The target is the thiamine biosynthesis protein ThiS from Gammaproteobacteria, and the binder is a 92-residue minibinder. All structures and binding effects described here are computed predictions, not measurements.

Target sequence: MKVLLNGSSYSLKDNCSLDSLIKNLELDGKYAVEINQNIIPRSQYRTKKISNGDKIEIVQAIGGG

Starting design: SPSPAESLREARRMAERYAEQFVELLKEDTPEAKLYIRIIFVRLGRDLIRKLSAFPELQEIIRSVLRRAGGMSVEELIEELRGVIRAIAAAQ

Modelled complex:
Amino acid sequence: MKVLLNGSSYSLKDNCSLDSLIKNLELDGKYAVEINQNIIPRSQYRTKKISNGDKIEIVQAIGGG
Amino acid sequence: SPSPAESLREARRMAERYAEQFVELLKEDTPEAKLYIRIIFVRLGRDLIRKLSAFPELQEIIRSVLRRAGGMSVEELIEELRGVIRAIAAAQ
């Protein structure tokens, strides 16, 4: 499936959870995640399914971008 | 490209949507919820400034909030965002 990740097209395996995506990105430091302008708390990462065409924003704290 | 009036409406809608989500997150009363508010607040402020290119006085209000944000509680940040919403509404 394809999504927008921080404004760029990004391909994911079928049935990818948000938790799996975050693990694969190997992010350093502190960050927040939004899907379609909805804030997704860390407690929901495992259960949040990613859908084709989702707009995913990963916002890193200070100096991240 | 959006008109100045459309940019104001979009900025207001965006700010209101995030203010609602910050209030909901704050009900969890956890360090993680507060961290999320702080991180997203900075990105939101930058996004609002970009949307408000036709309104330098509104941009400066938001820049002032962002400069002061590190010294505020998350409750104070939400109140500052409500102030930004009122300033946008007054410009309409």

The binder meets the target with two helices. Helix 1 follows a target loop: binder Arg17 and Gln21 hydrogen-bond along the stretch from Gln37 to Ile39, while binder Gln21, Phe22 and Leu25 gather around target Ile39. Binder Tyr18 hydrogen-bonds to Glu34 on a target strand.

Helix 2 crosses the strands. The binder's own Ile39 and Ile40 cover a patch around target Ala32, and binder Arg43 forms a salt bridge with target Glu34. Binder Tyr36 lies against target Ala32 and Pro41 and hydrogen-bonds to Tyr45, while binder Glu32 and Leu35 touch target Arg42 and Lys30, respectively. Each variant is made from the reference, the best design so far, and compared with it.

## Variant 1: R43K

With R43K on helix 2, the modelled interface improves. Lysine keeps arginine's salt bridge to target Glu34 and its contact with Val59, and also rests against Glu34. The shorter side chain may place the positive charge more snugly. R43K is carried forward.

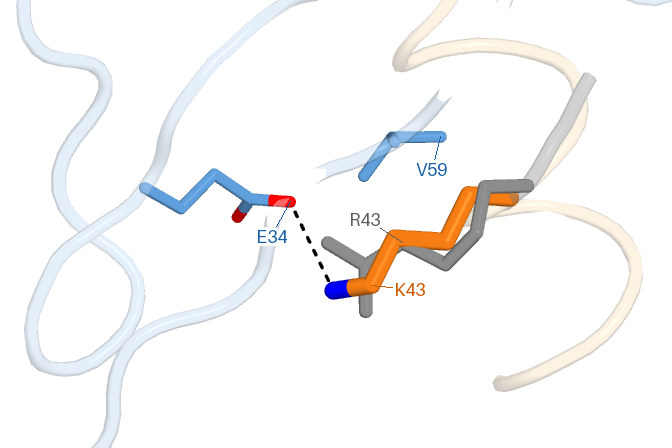
R43K beside target Glu34 and Val59, with the old side chain in gray, the new one in orange and target residues in blue. These views use one predicted model apiece and draw its polar contacts as dashes; the description keeps to bonds found in a majority of the models.

## Variant 2: Y18K

Y18K on helix 1 leaves the score about level. Tyrosine's hydrogen bond to target Glu34 becomes a salt bridge, and the lysine also hydrogen-bonds to the backbone of target Gln37 and touches target Ile39. Elsewhere, binder Gln21 gains a hydrogen bond to target Asn38, and binder Ile40 reaches target Val59. The contacts do not explain why these gains bring no net benefit. The reference keeps Tyr18.

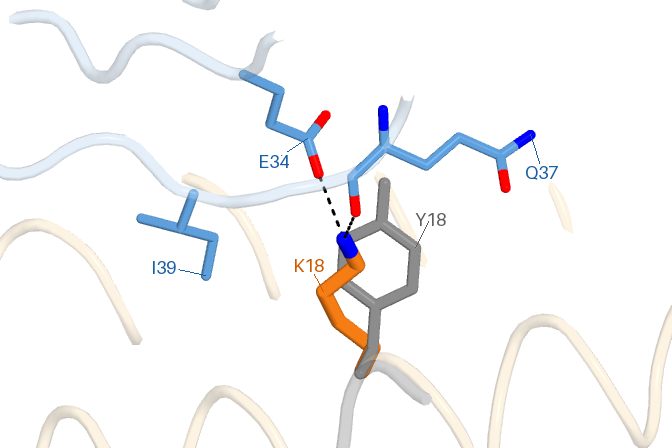
Y18K with target Glu34, Gln37 and Ile39.

## Variant 3: K43H

K43H is far inferior by the score. The binder can no longer be placed reliably on the target, so new contacts cannot be read. Histidine is shorter than lysine and mostly uncharged at neutral pH, and probably cannot sustain the salt bridge to target Glu34. Lys43 stays.

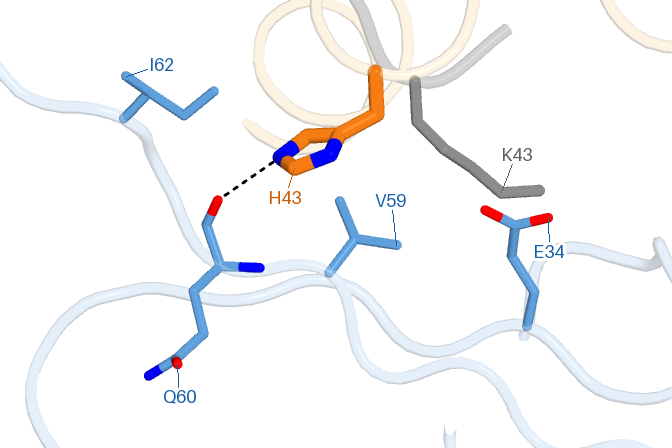
K43H near target Glu34, Val59, Gln60 and Ile62.

## Variant 4: K43L

Under K43L the modelled interface deteriorates sharply, again without a dependable binding geometry. Leucine could in principle keep a nonpolar contact with target Val59, but offers Glu34 no counter-charge. Taken together, arginine, lysine, histidine and leucine suggest that binder position 43 needs a positive charge on a flexible chain. The reference is unchanged.

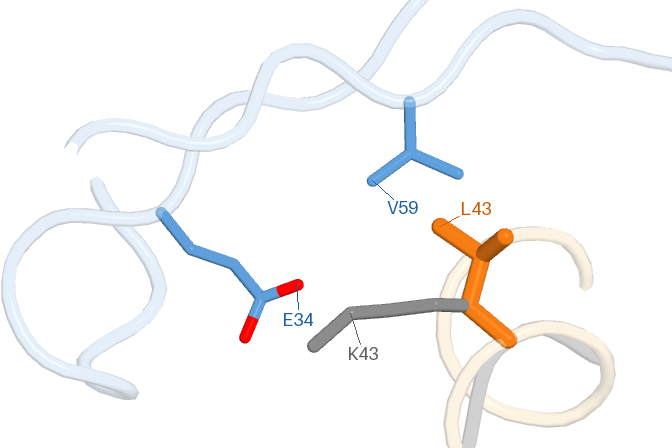
K43L superimposed on the reference pose, with target Glu34 and Val59.

## Variant 5: Y36R

The helix 2 replacement Y36R scores as greatly inferior. In the reference, the tyrosine ring lies against target Ala32, Ile39 and Pro41, with a hydrogen bond to Tyr45; with arginine, the binder's position is uncertain. A long cation may be poorly tolerated so close to target Arg42. The replacement is dropped.

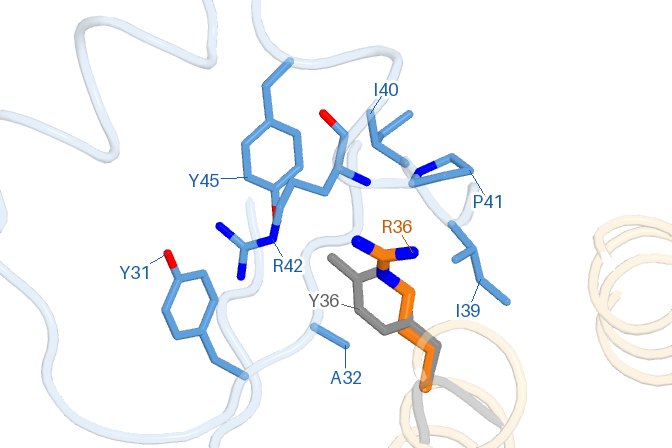
Y36R overlaid on the reference pose, among target Ala32, Ile39, Pro41, Arg42 and Tyr45.

## Variant 6: Y36F

The modelled interface deteriorates with Y36F. Phenylalanine stays against target Ala32 and Pro41 and exchanges contact with target Ile39 for Arg42, while binder Ile40 picks up target Val59. Without the hydroxyl, the hydrogen bond to target Tyr45 is gone, which suggests that a wholly nonpolar ring suits this partly polar site less well. The reference retains tyrosine.

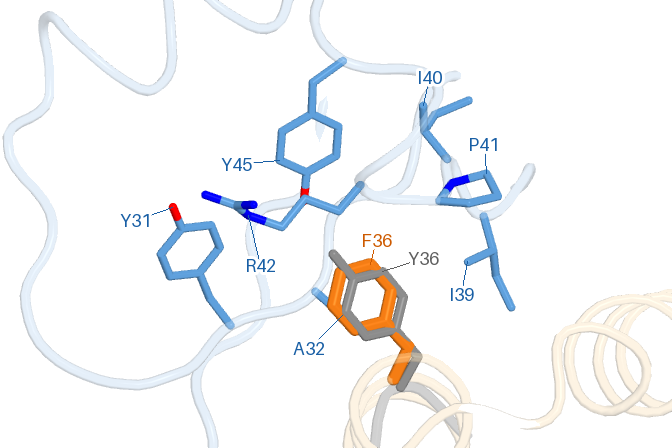
Y36F with target Ala32, Ile39, Pro41, Arg42 and Tyr45.

## Variant 7: Y18S and I39W

Combining Y18S with I39W gives a far inferior score, and no trustworthy arrangement of the complex emerges. Serine is probably too short to reach target Glu34 as binder Tyr18 does. Tryptophan may be too bulky for the place binder Ile39 fills against target Tyr31, Ala32, Val59 and Ala61. Either replacement could be responsible, and neither is kept.

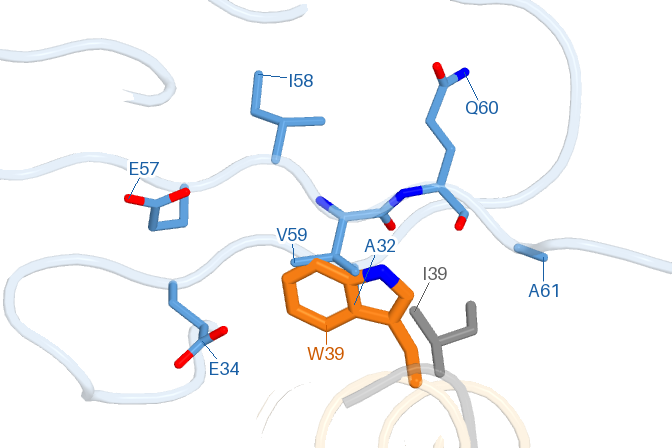
I39W placed on the reference pose, with target Ala32, Glu34, Val59 and Ala61.

## Variant 8: L25F and L35Y

With L25F and L35Y together, the modelled interface deteriorates severely. In the reference, Leu25 on helix 1 touches target Ile39, and Leu35 on helix 2 touches target Lys30. A larger aromatic side chain could crowd either contact, but the predicted placement is too uncertain to show this, and the pair alone cannot assign the loss. Both leucines remain.

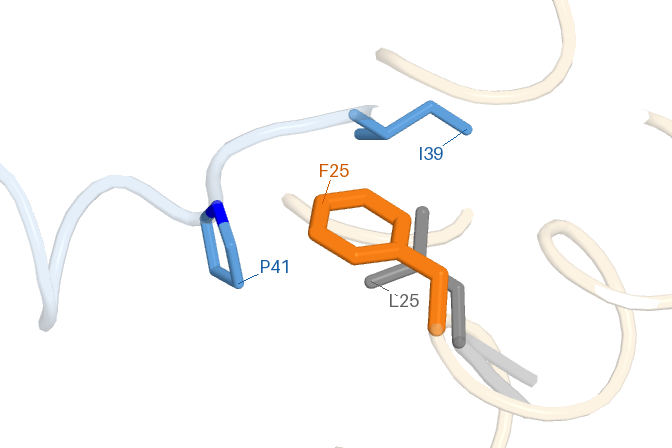
L25F beside target Ile39 and Pro41.

## Variant 9: R17K and Q21S

The helix 1 pair R17K and Q21S is much inferior by the score and has no reliable docking position. Binder Arg17 ordinarily hydrogen-bonds to target Gln37, and binder Gln21 to the backbone of target Gln37 and Ile39. Serine likely falls short of that backbone, while lysine offers fewer hydrogen-bonding geometries than arginine. The hold on the loop may suffer from either change, and both are discarded.

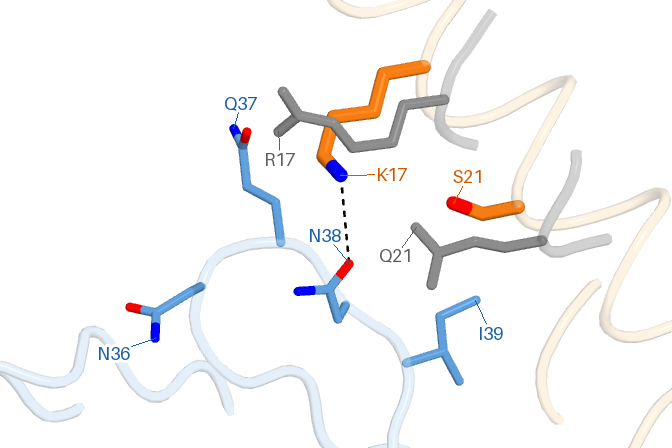
R17K and Q21S along target Asn36, Gln37, Asn38 and Ile39.

## Variant 10: I40L

I40L on helix 2 is inferior by the score. Leucine keeps isoleucine's contacts with target Ala32, Glu34 and Ile39 and adds Val59. Binder Arg17 and Tyr36 gain hydrogen bonds to the target backbone, while binder Tyr18 loses contact with target Gln37. These changes do not readily explain the decline; isoleucine's branching near the backbone may simply fit better. Ile40 stays.

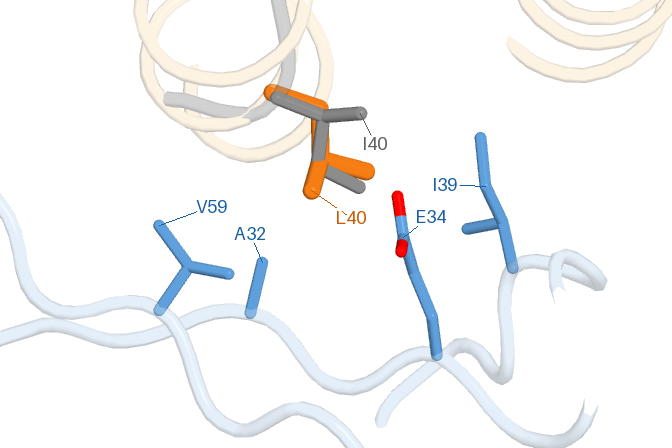
I40L against target Ala32, Glu34, Ile39 and Val59.

## Variant 11: I40H

A large deterioration of the modelled interface follows I40H, leaving the binder's orientation unresolved. Binder Ile40 covers the nonpolar side chains of target Ala32 and Ile39. A flat, polar imidazole is probably a poor match in both shape and chemistry at a position where even leucine carries a cost. The reference stands.

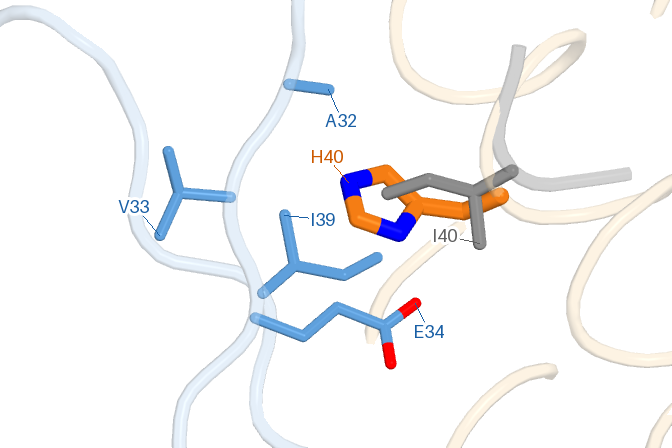
I40H with target Ala32, Val33, Glu34 and Ile39.

## Variant 12: F22S and L25P

F22S with L25P is far inferior by the score, and the complex cannot be modelled with confidence. Both original binder residues lean on target Ile39. Serine removes a large nonpolar surface, and proline, lacking a backbone amide hydrogen, may distort helix 1. Lost packing and a disturbed helix cannot be told apart here. Neither replacement is retained.

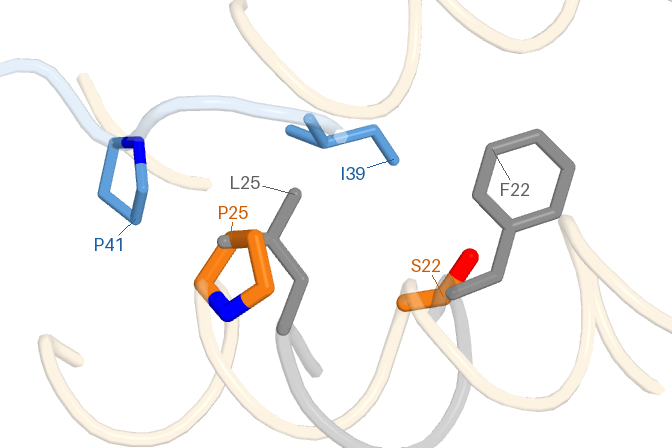
F22S and L25P near target Ile39 and Pro41.

## Variant 13: I39E

The modelled interface deteriorates greatly with I39E. Binder Ile39 sits on the largely nonpolar patch of target Tyr31, Ala32, Val59 and Ala61, whereas the glutamate variant finds no convincing seat. Burying a carboxylate there would likely cost hydration with little in return. Isoleucine stays.

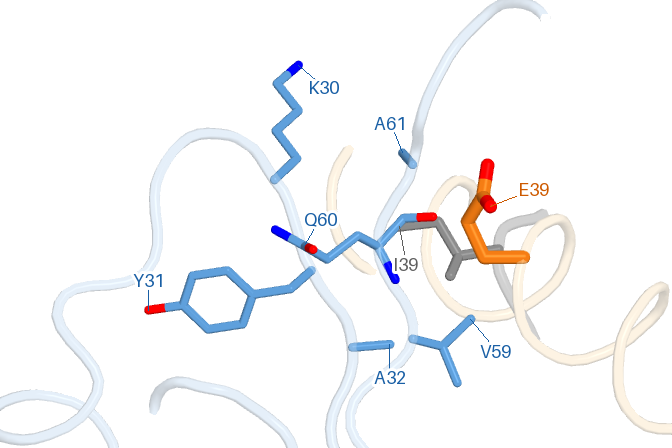
I39E among target Lys30, Tyr31, Ala32, Val59 and Ala61.

## Variant 14: Y36D

Y36D is far superior by the score. Aspartate still touches target Ala32 but gives up tyrosine's contacts with target Ile39, Pro41 and Tyr45, forming a salt bridge with Arg42 instead. Nearby, binder Ile39 gains target Lys30 and binder Ile40 gains target Val59. Binder Leu25 shifts from target Ile39 to Pro41, and binder Tyr18 loses target Gln37.

Charge pairing is a plausible contributor, given the poor result with arginine here. Removing the bulky ring may also let helix 2 settle onto the strands. Y36D joins R43K in the reference.

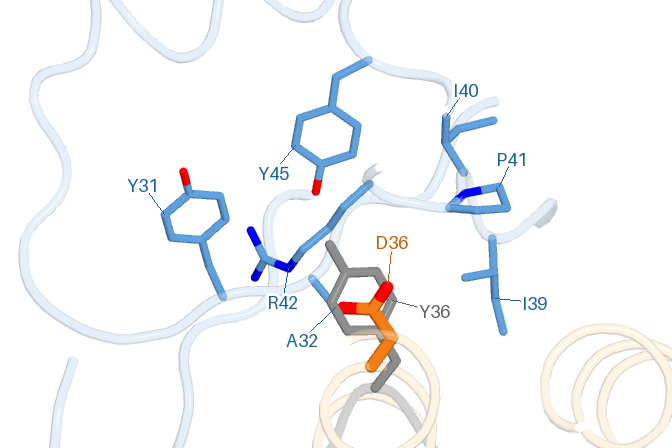
Y36D with target Ala32, Ile39, Pro41, Arg42 and Tyr45.

## Variant 15: Y18K and D36T

With Y18K and D36T together, the modelled interface improves. Binder Lys18 replaces a hydrogen bond to target Glu34 with a salt bridge, bonds to the Gln37 backbone and keeps contact with target Ile39. Binder Thr36 loses the salt bridge to target Arg42 and only grazes target Ala32 and Ile39. New hydrogen bonds link binder Gln21 to target Asn38 and binder Glu28 to target Ser43.

Y18K alone is neutral in the earlier Tyr36 background, and D36T is not tested alone, so neither can take the credit. The Arg42 salt bridge is dispensable in this combination, suggesting that small size is much of what suits binder position 36. Both replacements are carried forward.

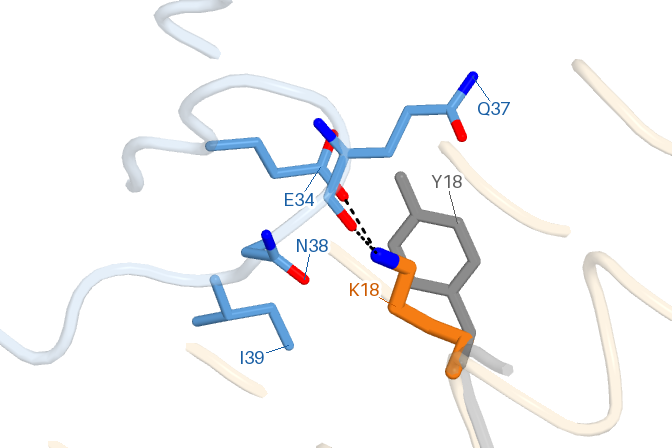
Y18K beside target Glu34, Gln37, Asn38 and Ile39.

## Variant 16: I39M and I40L

By the score, I39M with I40L is inferior. Methionine covers much the same patch as isoleucine, losing target Lys30 and adding Gln60, and binder Leu40 touches the same residues as Ile40. Since I40L is unfavorable alone in an earlier background, it may account for some or all of the decline, leaving methionine's effect unclear. Both isoleucines are kept.

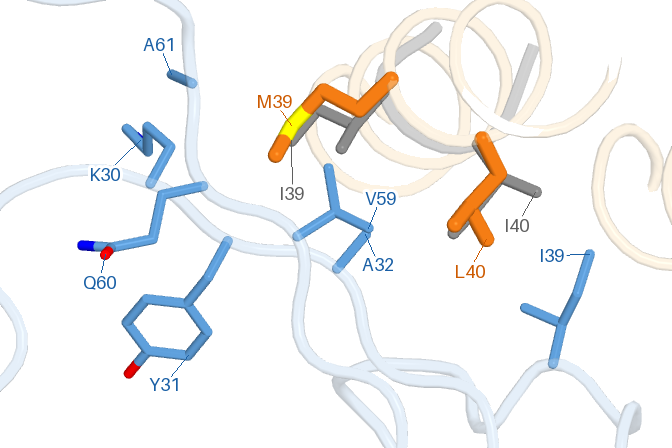
I39M and I40L with target Lys30, Tyr31, Ala32, Ile39, Val59, Gln60 and Ala61.

## Variant 17: I39Q

I39Q makes the modelled interface deteriorate. Glutamine hydrogen-bonds to the backbone of target Lys30 and Ala32 and touches Tyr31, Ala32 and Ile62, while binder Thr36 settles against target Ala32. However, isoleucine's contacts with target Val59 and Ala61 disappear. The new polar bonds apparently do not repay the lost nonpolar packing, though the neutral amide seems better tolerated than glutamate. The reference is unchanged.

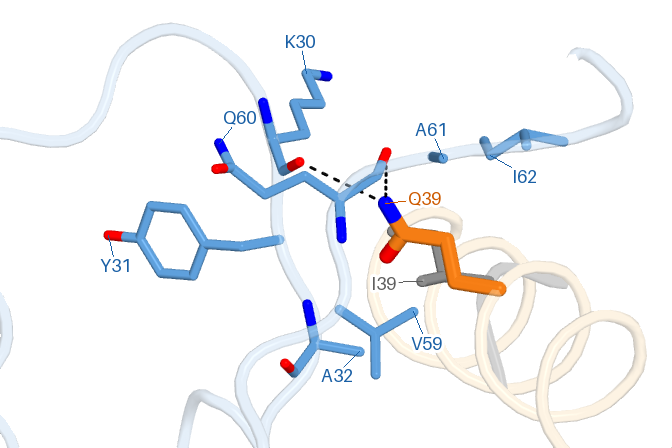
I39Q among target Lys30, Tyr31, Ala32, Val59, Ala61 and Ile62.

## Variant 18: L35Y

L35Y scores about even with the reference. Tyrosine rests against target Lys30 just as leucine does, so this position appears to have room for a ring. That points toward L25F as the cause of the loss in variant 8, although the background has since changed. Leu35 stays.

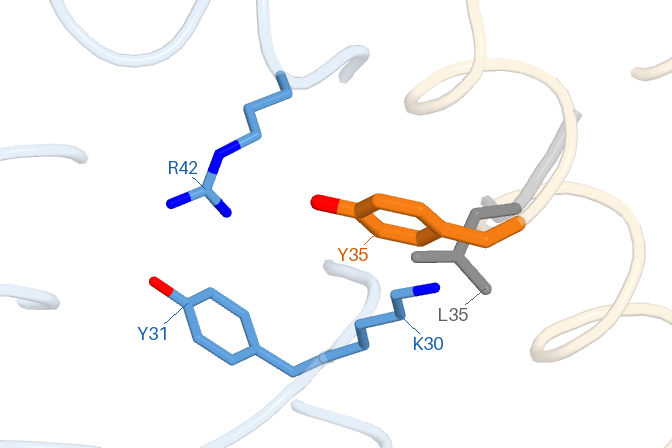
L35Y near target Lys30, Tyr31 and Arg42.

## The best design

The best design is variant 15, which differs from the start by Y18K, Y36T and R43K. It is far superior to the start by the score, and its interface is predicted with confidence.

Final sequence: SPSPAESLREARRMAERKAEQFVELLKEDTPEAKLTIRIIFVKLGRDLIRKLSAFPELQEIIRSVLRRAGGMSVEELIEELRGVIRAIAAAQ

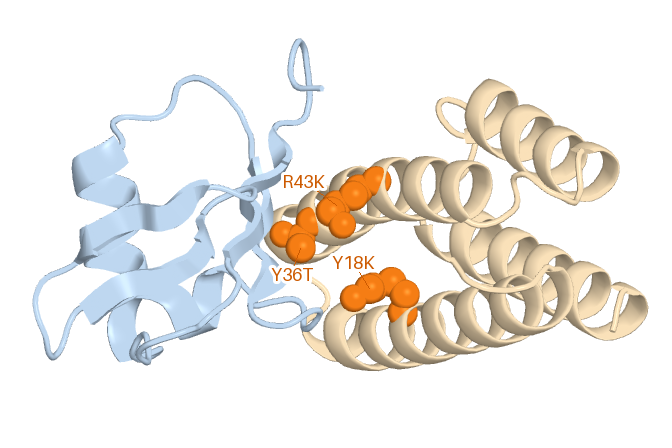
The whole final complex, with the target in pale blue, the binder in pale orange and side chains that differ from the start as orange spheres.

## What the target wants from a binder

The predictions favor a nonpolar core with isoleucine at binder positions 39 and 40, covering the target strands around Ala32 and Val59. Beside it, target Glu34 is best met by a flexible positive side chain at binder position 43, with lysine ahead of arginine. A second lysine at position 18 shares that partner, though it is part of an improvement only alongside Thr36. Binder position 36 does best with a small polar or acidic residue near target Arg42, while position 35 accepts leucine or tyrosine.

Along helix 1, the favored design keeps Gln21 bonded to the backbone of the target loop, with nonpolar Phe22 and Leu25 against target Ile39 and Pro41. Support for these binder positions comes only from paired replacements.

The predictions argue against removing the positive charge at binder position 43, placing arginine or an aromatic ring at 36, introducing polar or charged side chains at 39 or 40, and even exchanging Ile40 for leucine. More tentatively, they disfavor bulky rings at 25 and 39 and proline within helix 1. Added contacts alone do not ensure better predicted binding; side-chain shape and charge appear to matter more.